The target is the inhibitor of vertebrate lysozyme from Pseudomonas, a protein that protects the bacterium from host lysozyme. The site is a largely acidic surface made of loops, neighbouring strands and the start of a helix. An 86-residue minibinder meets it with one helix and the loop leading into it.

Target sequence: MHTSFRTLAAALLMGGSAMVMAANDGQSRVNELLSSAPEYRTTWAKVVKKEERLPDWVINLSGASEQQMTAATEDGDKYLVGPLCETADTCKSKRLIVAFSLDKEDAYAMLVEVPAGLPADKSPTRHATYRYLGKPDEGMQKLLNEELRKDPNWY

Starting binder: DEYYFRDDDYEMYAYRENGRIYVYIYSDEGYVVYIEDDGRGILKGYIYYDGELRHYFELPRRYYKDFEQFMNRAKRRLRRFLREQQ

The predicted pose of the binder on its target:
Amino acid sequence: MHTSFRTLAAALLMGGSAMVMAANDGQSRVNELLSSAPEYRTTWAKVVKKEERLPDWVINLSGASEQQMTAATEDGDKYLVGPLCETADTCKSKRLIVAFSLDKEDAYAMLVEVPAGLPADKSPTRHATYRYLGKPDEGMQKLLNEELRKDPNWY
Amino acid sequence: DEYYFRDDDYEMYAYRENGRIYVYIYSDEGYVVYIEDDGRGILKGYIYYDGELRHYFELPRRYYKDFEQFMNRAKRRLRRFLREQQ
């Protein structure tokens, strides 16, 4: 067994090792997940197989990812969560909020679409459509919506 | 009032009787998850292996609109339990 364990005292002085570790896991972007590990491809395929009429950028997670994914905890389970836009230019109107469990065995998403031509004085929250993928329950839906609300333009 | 679900790893039977929910989940590894509605807004979950109770958990009844959402959460609890035994 070749296990290395040079985890010595200096790391304890930081006190924020969990916060640093969260940042390490948050370096992935949604559009990099499927190429990074086969487990992501397998899990996402199960989610999209149950759906009808999904756009190709959602099926392939191939849109634009300007932000790195971040870690979140839901009911004691850890998830990587982040947005994917259809294109860099359509982020306001077509985006997918994606959550993958850290063990890569569960995935959930929320497809958010804002109608074309929505006047600037209309709230996108009240006029968007929301389509959940992967059958998230109330707790998982909250996690996905919290990620969406990080956008200062989502009101 | 009955629900059946099967995937590569799990088989689930659920039914409602007298307004209460009962669920059985069987894993290919030999675990049995039994869940019952306590009538007070809590679902009580029990994980058995080889006839022996190995784990207990609770879920809020109100979180689930249908049995598929419920199945997803129950599978997460079983997987978390299995991970923590290693």
């Amino acid at each position: 067994m070749h296990t290395s364990f040079r985890t010595l005292a200096a790391a304890l002085l930081m006190g924020g090792s969990a916060m640093v570790m969260a940042a390490n896991d948050g370096q992935s972007r949604v559009n990099e997940l499927l190429s990074s590990a086969p487990e992501y491809r397998t899990t996402w395929a199960k989610v999209v197989k149950k759906e009808e009429r999904l756009p190709d950028w959602v099926i392939n997670l191939s849109g634009a990812s300007e932000q790195q994914m971040t870690a979140a905890t839901e009911d004691g389970d850890k998830y990587l969560v982040g947005p994917l836009c259809e294109t860099a230019d359509t982020c306001k109107s077509k985006r997918l909020i994606v959550a993958f469990s850290l063990d890569k065995e569960d995935a959930y998403a929320m497809l958010v679409e804002v109608p074309a031509g929505l006047p600037a004085d209309k709230s996108p929250t009240r006029h968007a459509t929301y389509r959940y993928l992967g059958k998230p329950d109330e707790g998982m839906q909250k996690l996905l919506n919290e990620e969406l609300r990080k956008d200062p333009n989502w009101y | 009032d009955e629900y059946y679900f099967r995937d590569d790893d799990y088989e689930m039977y659920a039914y409602r009787e007298n307004g209460r929910i009962y669920v059985y989940i069987y894993s290919d590894e030999g675990y049995v998850v039994y869940i019952e509605d306590d009538g007070r807004g809590i679902l009580k979950g029990y994980i058995y292996y080889d006839g022996e109770l190995r784990h207990y958990f609770e879920l809020p009844r109100r979180y689930y609109k249908d049995f598929e959402q419920f199945m997803n959460r129950a599978k997460r609890r079983l997987r978390r339990f299995l991970r923590e035994q290693q």

Every structure and binding effect described here is a computational prediction, not a measurement. Changes are always to the binder, and each design is built on and compared with the best so far, which I call the working design.

## Design 1: p.Arg73Leu

Arg73, on the binder helix, forms salt bridges with target Glu74, Asp75 and Asp137. The predicted outcome of p.Arg73Leu is a loss of binding. Leucine only grazes Asp75, and binder Arg76 trades its usual salt bridges for one with target Asp137. A positive charge probably helps hold this acidic cluster, so the starting binder stays.

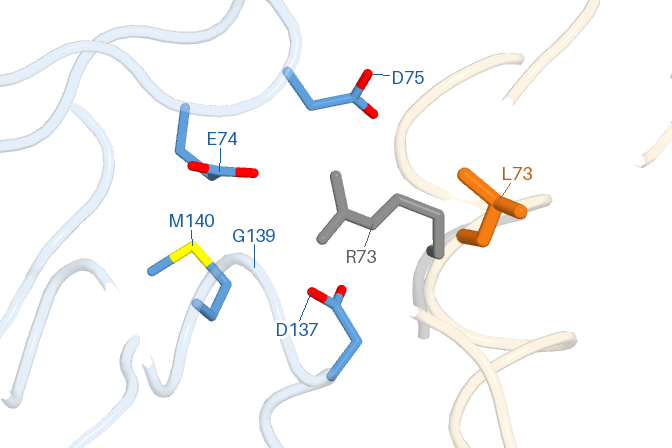
The p.Arg73Leu change, with the old side chain gray, the new one orange and target residues, including Glu74, Asp75 and Asp137, blue. Each close-up shows one of several predicted models, with close polar atoms joined by dashes; the text goes by what most predictions agree on, which may be fewer bonds.

## Design 2: p.Arg76Asn

A turn along the helix, binder Arg76 pairs with target Glu74 and Asp77, rests against Asp77 and Tyr79, and hydrogen-bonds to Tyr79 and the Glu74 backbone. Carrying p.Arg76Asn, the binder is predicted to underperform the working design badly. It cannot be placed reliably on the target. Asparagine likely lacks both the reach and the charge to maintain that network.

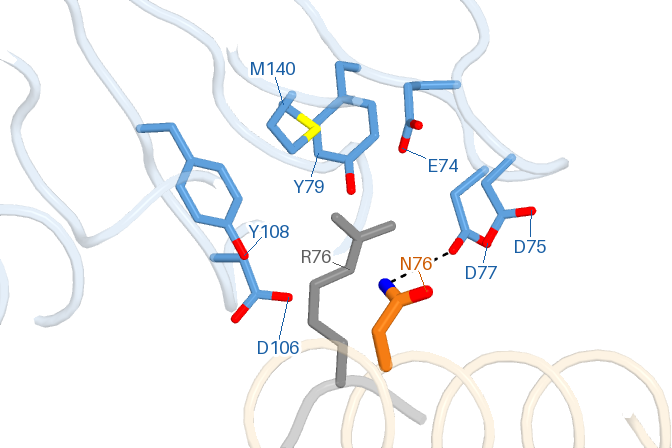
Position of p.Arg76Asn relative to target Glu74, Asp77 and Tyr79.

## Design 3: p.Tyr64Phe

Tyr64, in the binder loop, lies against target Asp137. Introduce p.Tyr64Phe and you get an improvement in predicted binding. The ring keeps its contact, while binder Tyr63 gains packing against target Asp137 and Gly139 and a backbone-to-backbone hydrogen bond with Glu138. Removing the hydroxyl may let the loop settle closer. This becomes the working design.

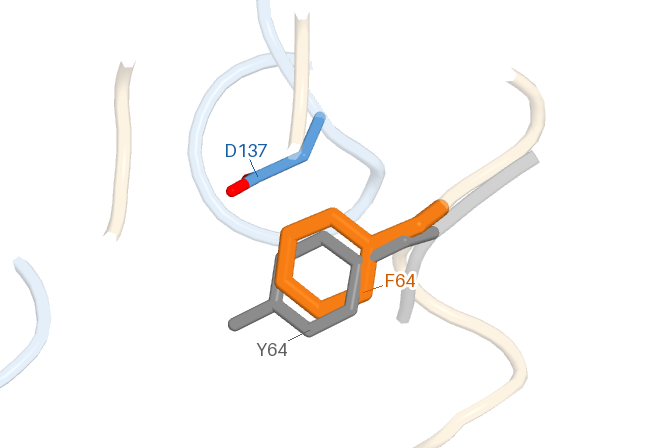
The p.Tyr64Phe change beside target Asp137.

## Design 4: p.Asp8Trp/p.Arg80Ser

Binder Asp8, in a loop, pairs with target Lys46, while helical Arg80 pairs with target Asp77 and hydrogen-bonds to the Asp75 backbone. I'd flag this one as probably much looser than the working design, going by the prediction. Trp8 finds no lasting contact, Ser80 hydrogen-bonds to Asp77, and the binder shifts. Either lost salt bridge could be responsible.

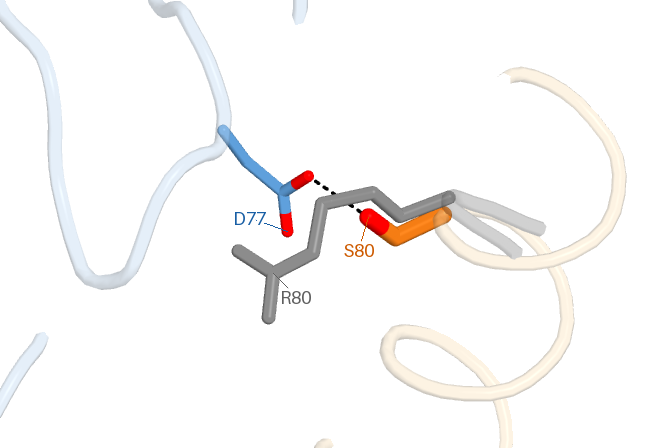
The p.Arg80Ser change near target Asp77, with the old binder overlaid on the new pose.

## Design 5: p.Tyr63Ala

In the binder loop, Tyr63 covers target Asp137, Glu138 and Gly139 and bonds to the Glu138 backbone. On a quick pass, p.Tyr63Ala seems to hurt computed binding. Alanine just brushes Asp137 and Glu138, and the backbone bond disappears. The ring apparently helps position the main chain as well as supplying surface.

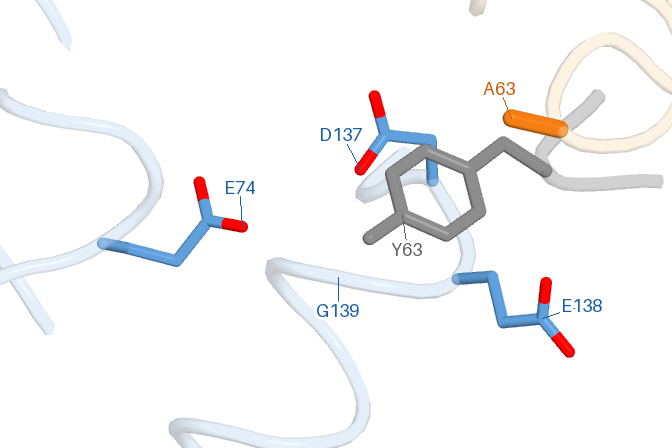
The p.Tyr63Ala change with target Asp137, Glu138 and Gly139.

## Design 6: p.Gln69Phe

The binder is changed by p.Gln69Phe, replacing a helix residue that lies along target Lys135, Pro136 and Asp137 and hydrogen-bonds to the Pro136 backbone. What follows is a severe impairment of predicted binding. Phenylalanine touches the same residues but cannot make that bond, and binder residues 63, 64 and 66 each lose a contact. Its bulk may unseat the loop, at a cost that new salt bridges elsewhere do not repay.

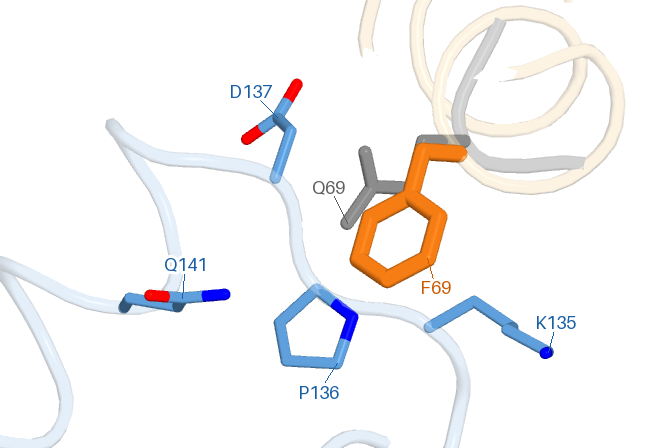
The p.Gln69Phe change with target Lys135, Pro136 and Asp137.

## Design 7: p.Arg79Ser

Late in the binder helix, Arg79 leans on target Glu105 and pairs with Asp106. The modelled outcome of p.Arg79Ser is a large loss of binding. Serine hydrogen-bonds to Glu105, but the binder moves and its Arg76 lets go of target Tyr79 and the Glu74 backbone. A long, charged side chain here probably steadies neighbouring contacts too.

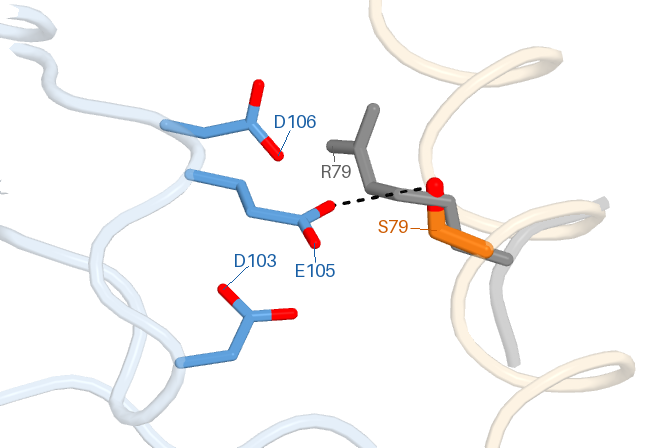
The p.Arg79Ser change near target Asp103, Glu105 and Asp106.

## Design 8: p.Arg79Tyr/p.Arg80Tyr

Binder Arg79 engages target Glu105 and Asp106, and Arg80 engages target Asp77 and the Asp75 backbone. With tyrosine at both positions, the binder falls far short of the working design in predicted binding. No dependable placement emerges, which suggests that bulky neutral rings cannot stand in for this pair of charges.

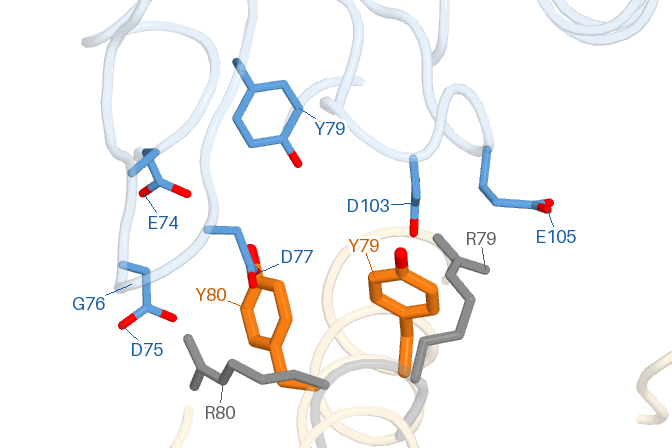
The p.Arg79Tyr/p.Arg80Tyr variant overlaid on the earlier pose, near target Asp75, Asp77 and Glu105.

## Design 9: p.Asp66Glu/p.Arg77Ile

Asp66 in the binder loop pairs with target Lys135, and Arg77 in the helix with target Asp75. Make both changes and computed binding improves. Glu66 keeps the salt bridge and adds packing against Lys135, while Ile77 makes no stable contact. Glutamate's extra reach is a plausible reason, though neither change is tested alone. Both enter the working design.

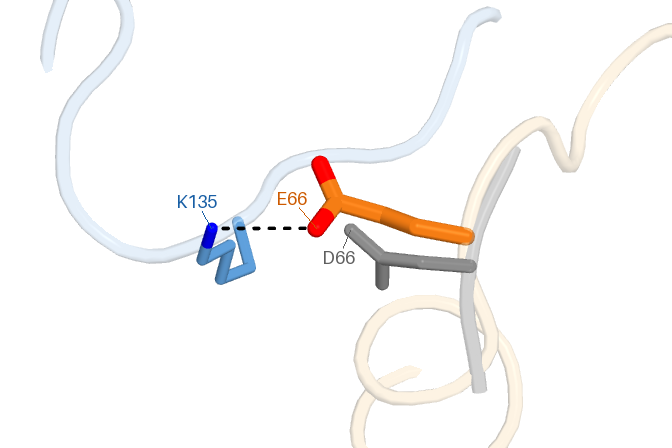
The p.Asp66Glu change beside target Lys135.

## Design 10: p.Arg62Ala/p.Arg76Pro

Binder loop residue Arg62 touches and pairs with target Glu138, close to the like charge of Lys142. Binder Arg76 holds target Glu74, Asp77 and Tyr79. This pair gets flagged as probably far looser in the prediction. Its position on the target is uncertain. Proline removes the Arg76 network and may also distort the helix, although the alanine could contribute.

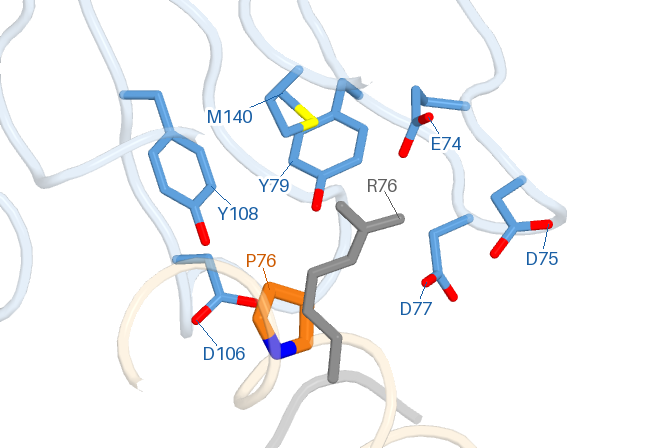
The p.Arg76Pro change overlaid on the earlier pose, with target Glu74, Asp77 and Tyr79.

## Design 11: p.Tyr63Gln/p.Gln69Ser

Together, binder Tyr63 and Gln69 cover the target from Lys135 to Gly139. At a glance, replacing both seems to hurt predicted binding greatly. Gln63 keeps only the backbone bond to Glu138, while Ser69 bonds to the Lys135 backbone and touches Asp137. Binder Arg62 also releases Glu138. Hydrogen bonds apparently do not make up for the lost packing.

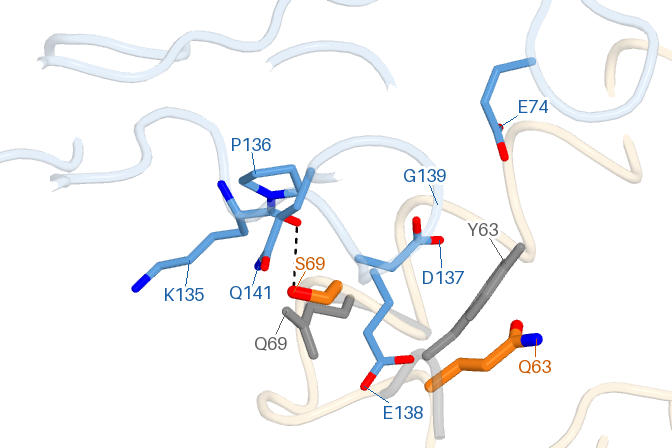
The p.Tyr63Gln/p.Gln69Ser changes along target Lys135 to Gly139.

## Design 12: p.Phe70Val/p.Ile77Arg

The binder is changed at two helix positions, Phe70 and Ile77, neither in steady contact with the target. What follows is enhanced binding in the model. Arg77 restores the salt bridge to target Asp75, Val70 stays out of the interface, and binder Arg62 loses its hold on target Glu138. The recovered charge pair may explain the gain, but an indirect effect of valine is possible. Both changes are carried forward.

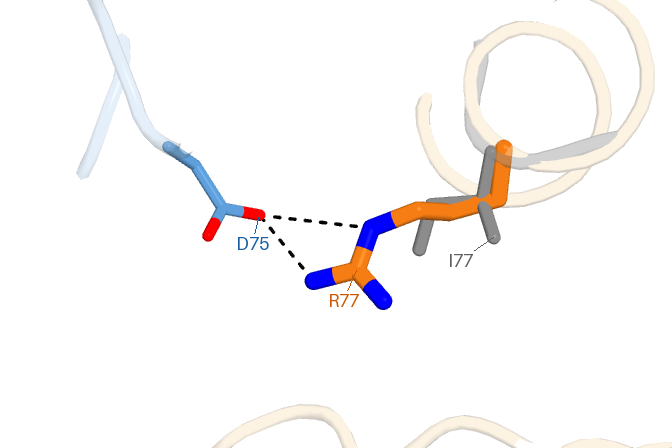
The p.Ile77Arg change beside target Asp75.

## Design 13: p.Phe5Thr/p.Arg79Asn

Phe5, on a binder strand, grazes target Lys50. Binder Arg79 now pairs with target Asp103 and Asp106 and rests on Glu105. The computed outcome of changing both is a loss of binding. Thr5 has no lasting contact, Asn79 hydrogen-bonds to Glu105, and binder Arg76 turns from target Glu74 toward Asp103 and Asp106. It may be covering the vacated acids at the expense of its own network.

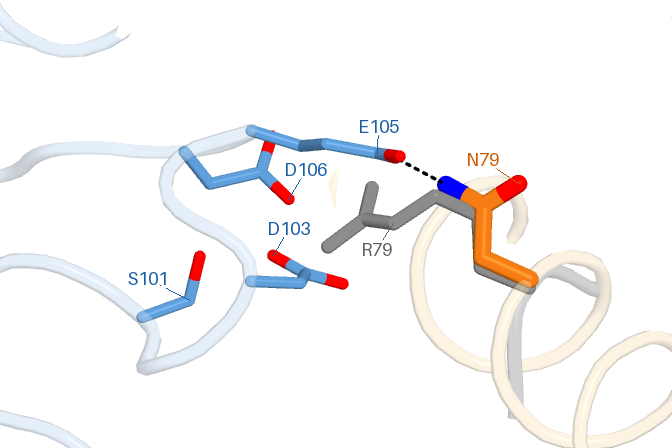
The p.Arg79Asn change with target Asp103, Glu105 and Asp106.

## Design 14: p.Tyr63Lys/p.Asn72Arg

Binder Tyr63 covers target Asp137 to Gly139, and helical Asn72 hydrogen-bonds to the target backbone at Gly134 and Lys135. This variant is expected to underperform the working design by a wide margin. Lys63 touches only Glu138, while Arg72 keeps the Gly134 bond and reaches target Asp106 and Tyr108. The binder shifts, and its Gln69 loses packing on Lys135 and Pro136. Extra positive charge seems a poor trade for fit along this stretch.

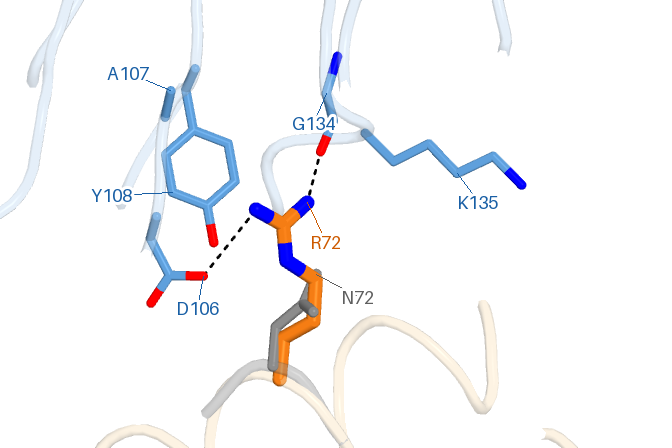
The p.Asn72Arg change near target Asp106, Tyr108 and Gly134, with the old binder overlaid on the new pose.

## Design 15: p.Tyr63Leu/p.Phe64Asn

Both binder loop rings touch target Asp137, and Tyr63 extends over Glu138 and Gly139. Swap in leucine and asparagine and you get a decline in predicted binding. Leu63 retains only Asp137, Asn64 has no stable contact, and binder residues 66, 69 and 72 each lose an interaction with target Lys135. The rings likely help seat this whole region.

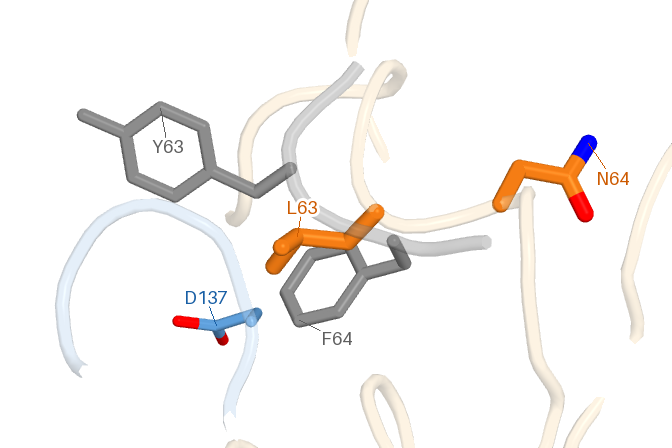
The p.Tyr63Leu/p.Phe64Asn changes near target Asp137, with the old binder overlaid on the new pose.

## Design 16: p.Tyr63Lys/p.Phe64Asn

The same binder rings, lying over target Asp137 to Gly139, now become lysine and asparagine. The prediction flags this as probably much looser than the working design. Both new residues merely skim the target. Only position 63 differs from design 15, so leucine appears the milder substitute, perhaps because it preserves some packing.

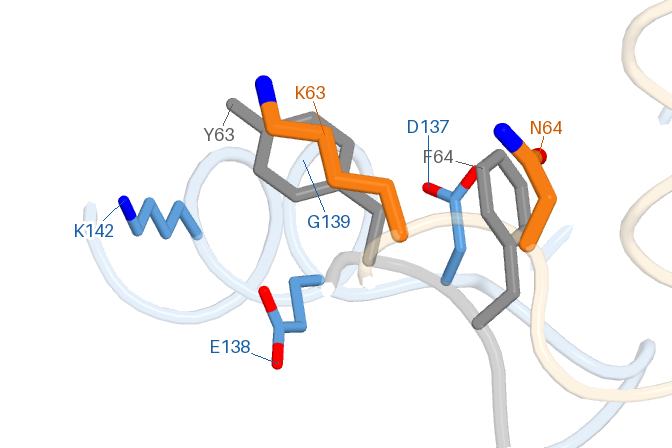
The p.Tyr63Lys/p.Phe64Asn changes with target Asp137, Glu138, Gly139 and Lys142.

## Design 17: p.Glu68Leu/p.Arg79Met

On the binder helix, Glu68 pairs with target Lys50 and touches Lys135, while Arg79 engages target Asp103, Glu105 and Asp106. In short, the changes seem to hurt modelled binding severely. No trustworthy arrangement is found. Hydrophobic replacements remove salt bridges at widely separated points, a likely cause, but their shares cannot be told apart.

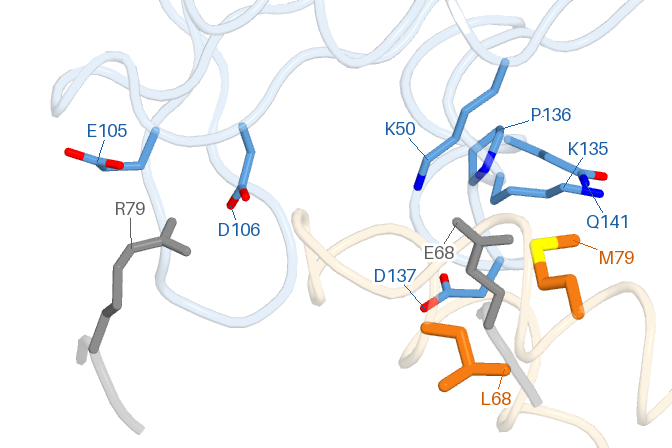
The p.Glu68Leu/p.Arg79Met variant overlaid on the earlier pose, with target Lys50, Glu105, Asp106 and Lys135.

## Design 18: p.Arg80Glu/p.Arg83Lys

The binder helix is changed at Arg80, which holds target Asp77 and the Asp75 backbone, and at Arg83, which pairs with target Asp77 and Asp103. A large impairment of predicted binding follows. Lys83 pairs with target Asp103 and Glu105, but Glu80 puts a negative charge beside Asp77, and binder Arg76 leaves target Glu74. Repulsion is a plausible cause, though the lysine's part is not isolated.

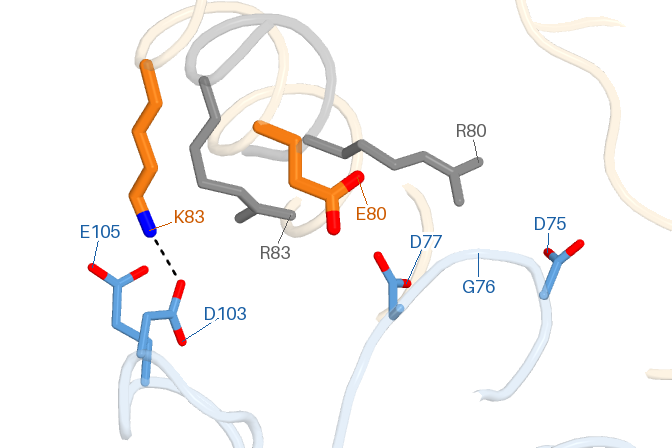
The p.Arg80Glu/p.Arg83Lys changes with target Asp75, Asp77, Asp103 and Glu105.

## What this target wants

The best overall is design 12, which differs from the start by p.Tyr64Phe/p.Asp66Glu/p.Phe70Val and is predicted to bind far better.

Its sequence: DEYYFRDDDYEMYAYRENGRIYVYIYSDEGYVVYIEDDGRGILKGYIYYDGELRHYFELPRRYFKEFEQVMNRAKRRLRRFLREQQ

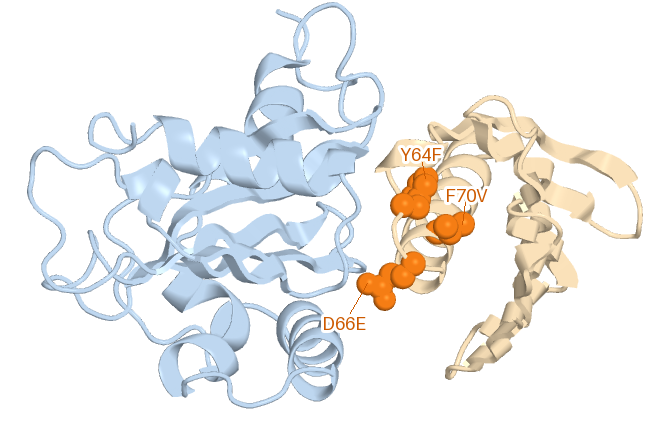
The whole final complex, with the target pale blue, the binder pale orange and side chains that differ from the start as orange spheres.

The predictions favor a binder helix that presents arginines to the target's acidic patches, Glu74 to Asp77 and Asp103 to Asp106. Single changes support binder Arg73 and especially Arg76 and Arg79. The case for Arg80 and Arg83 rests on paired changes, and Arg77 looks more negotiable.

Along target Gly134 to Gly139, they favor close fit and hydrogen bonds to the backbone. On the binder, that means tyrosine at 63, phenylalanine at 64, glutamine at 69 and probably asparagine at 72. Glutamates at 66 and 68 complement target Lys135 and Lys50, though neither is tested alone.

The predictions argue against neutral or acidic replacements for the main arginines, proline within the helix, a bulky ring at 69 and removal of the loop aromatics. Even on this acidic target, they favor positive charge only where it preserves the fit.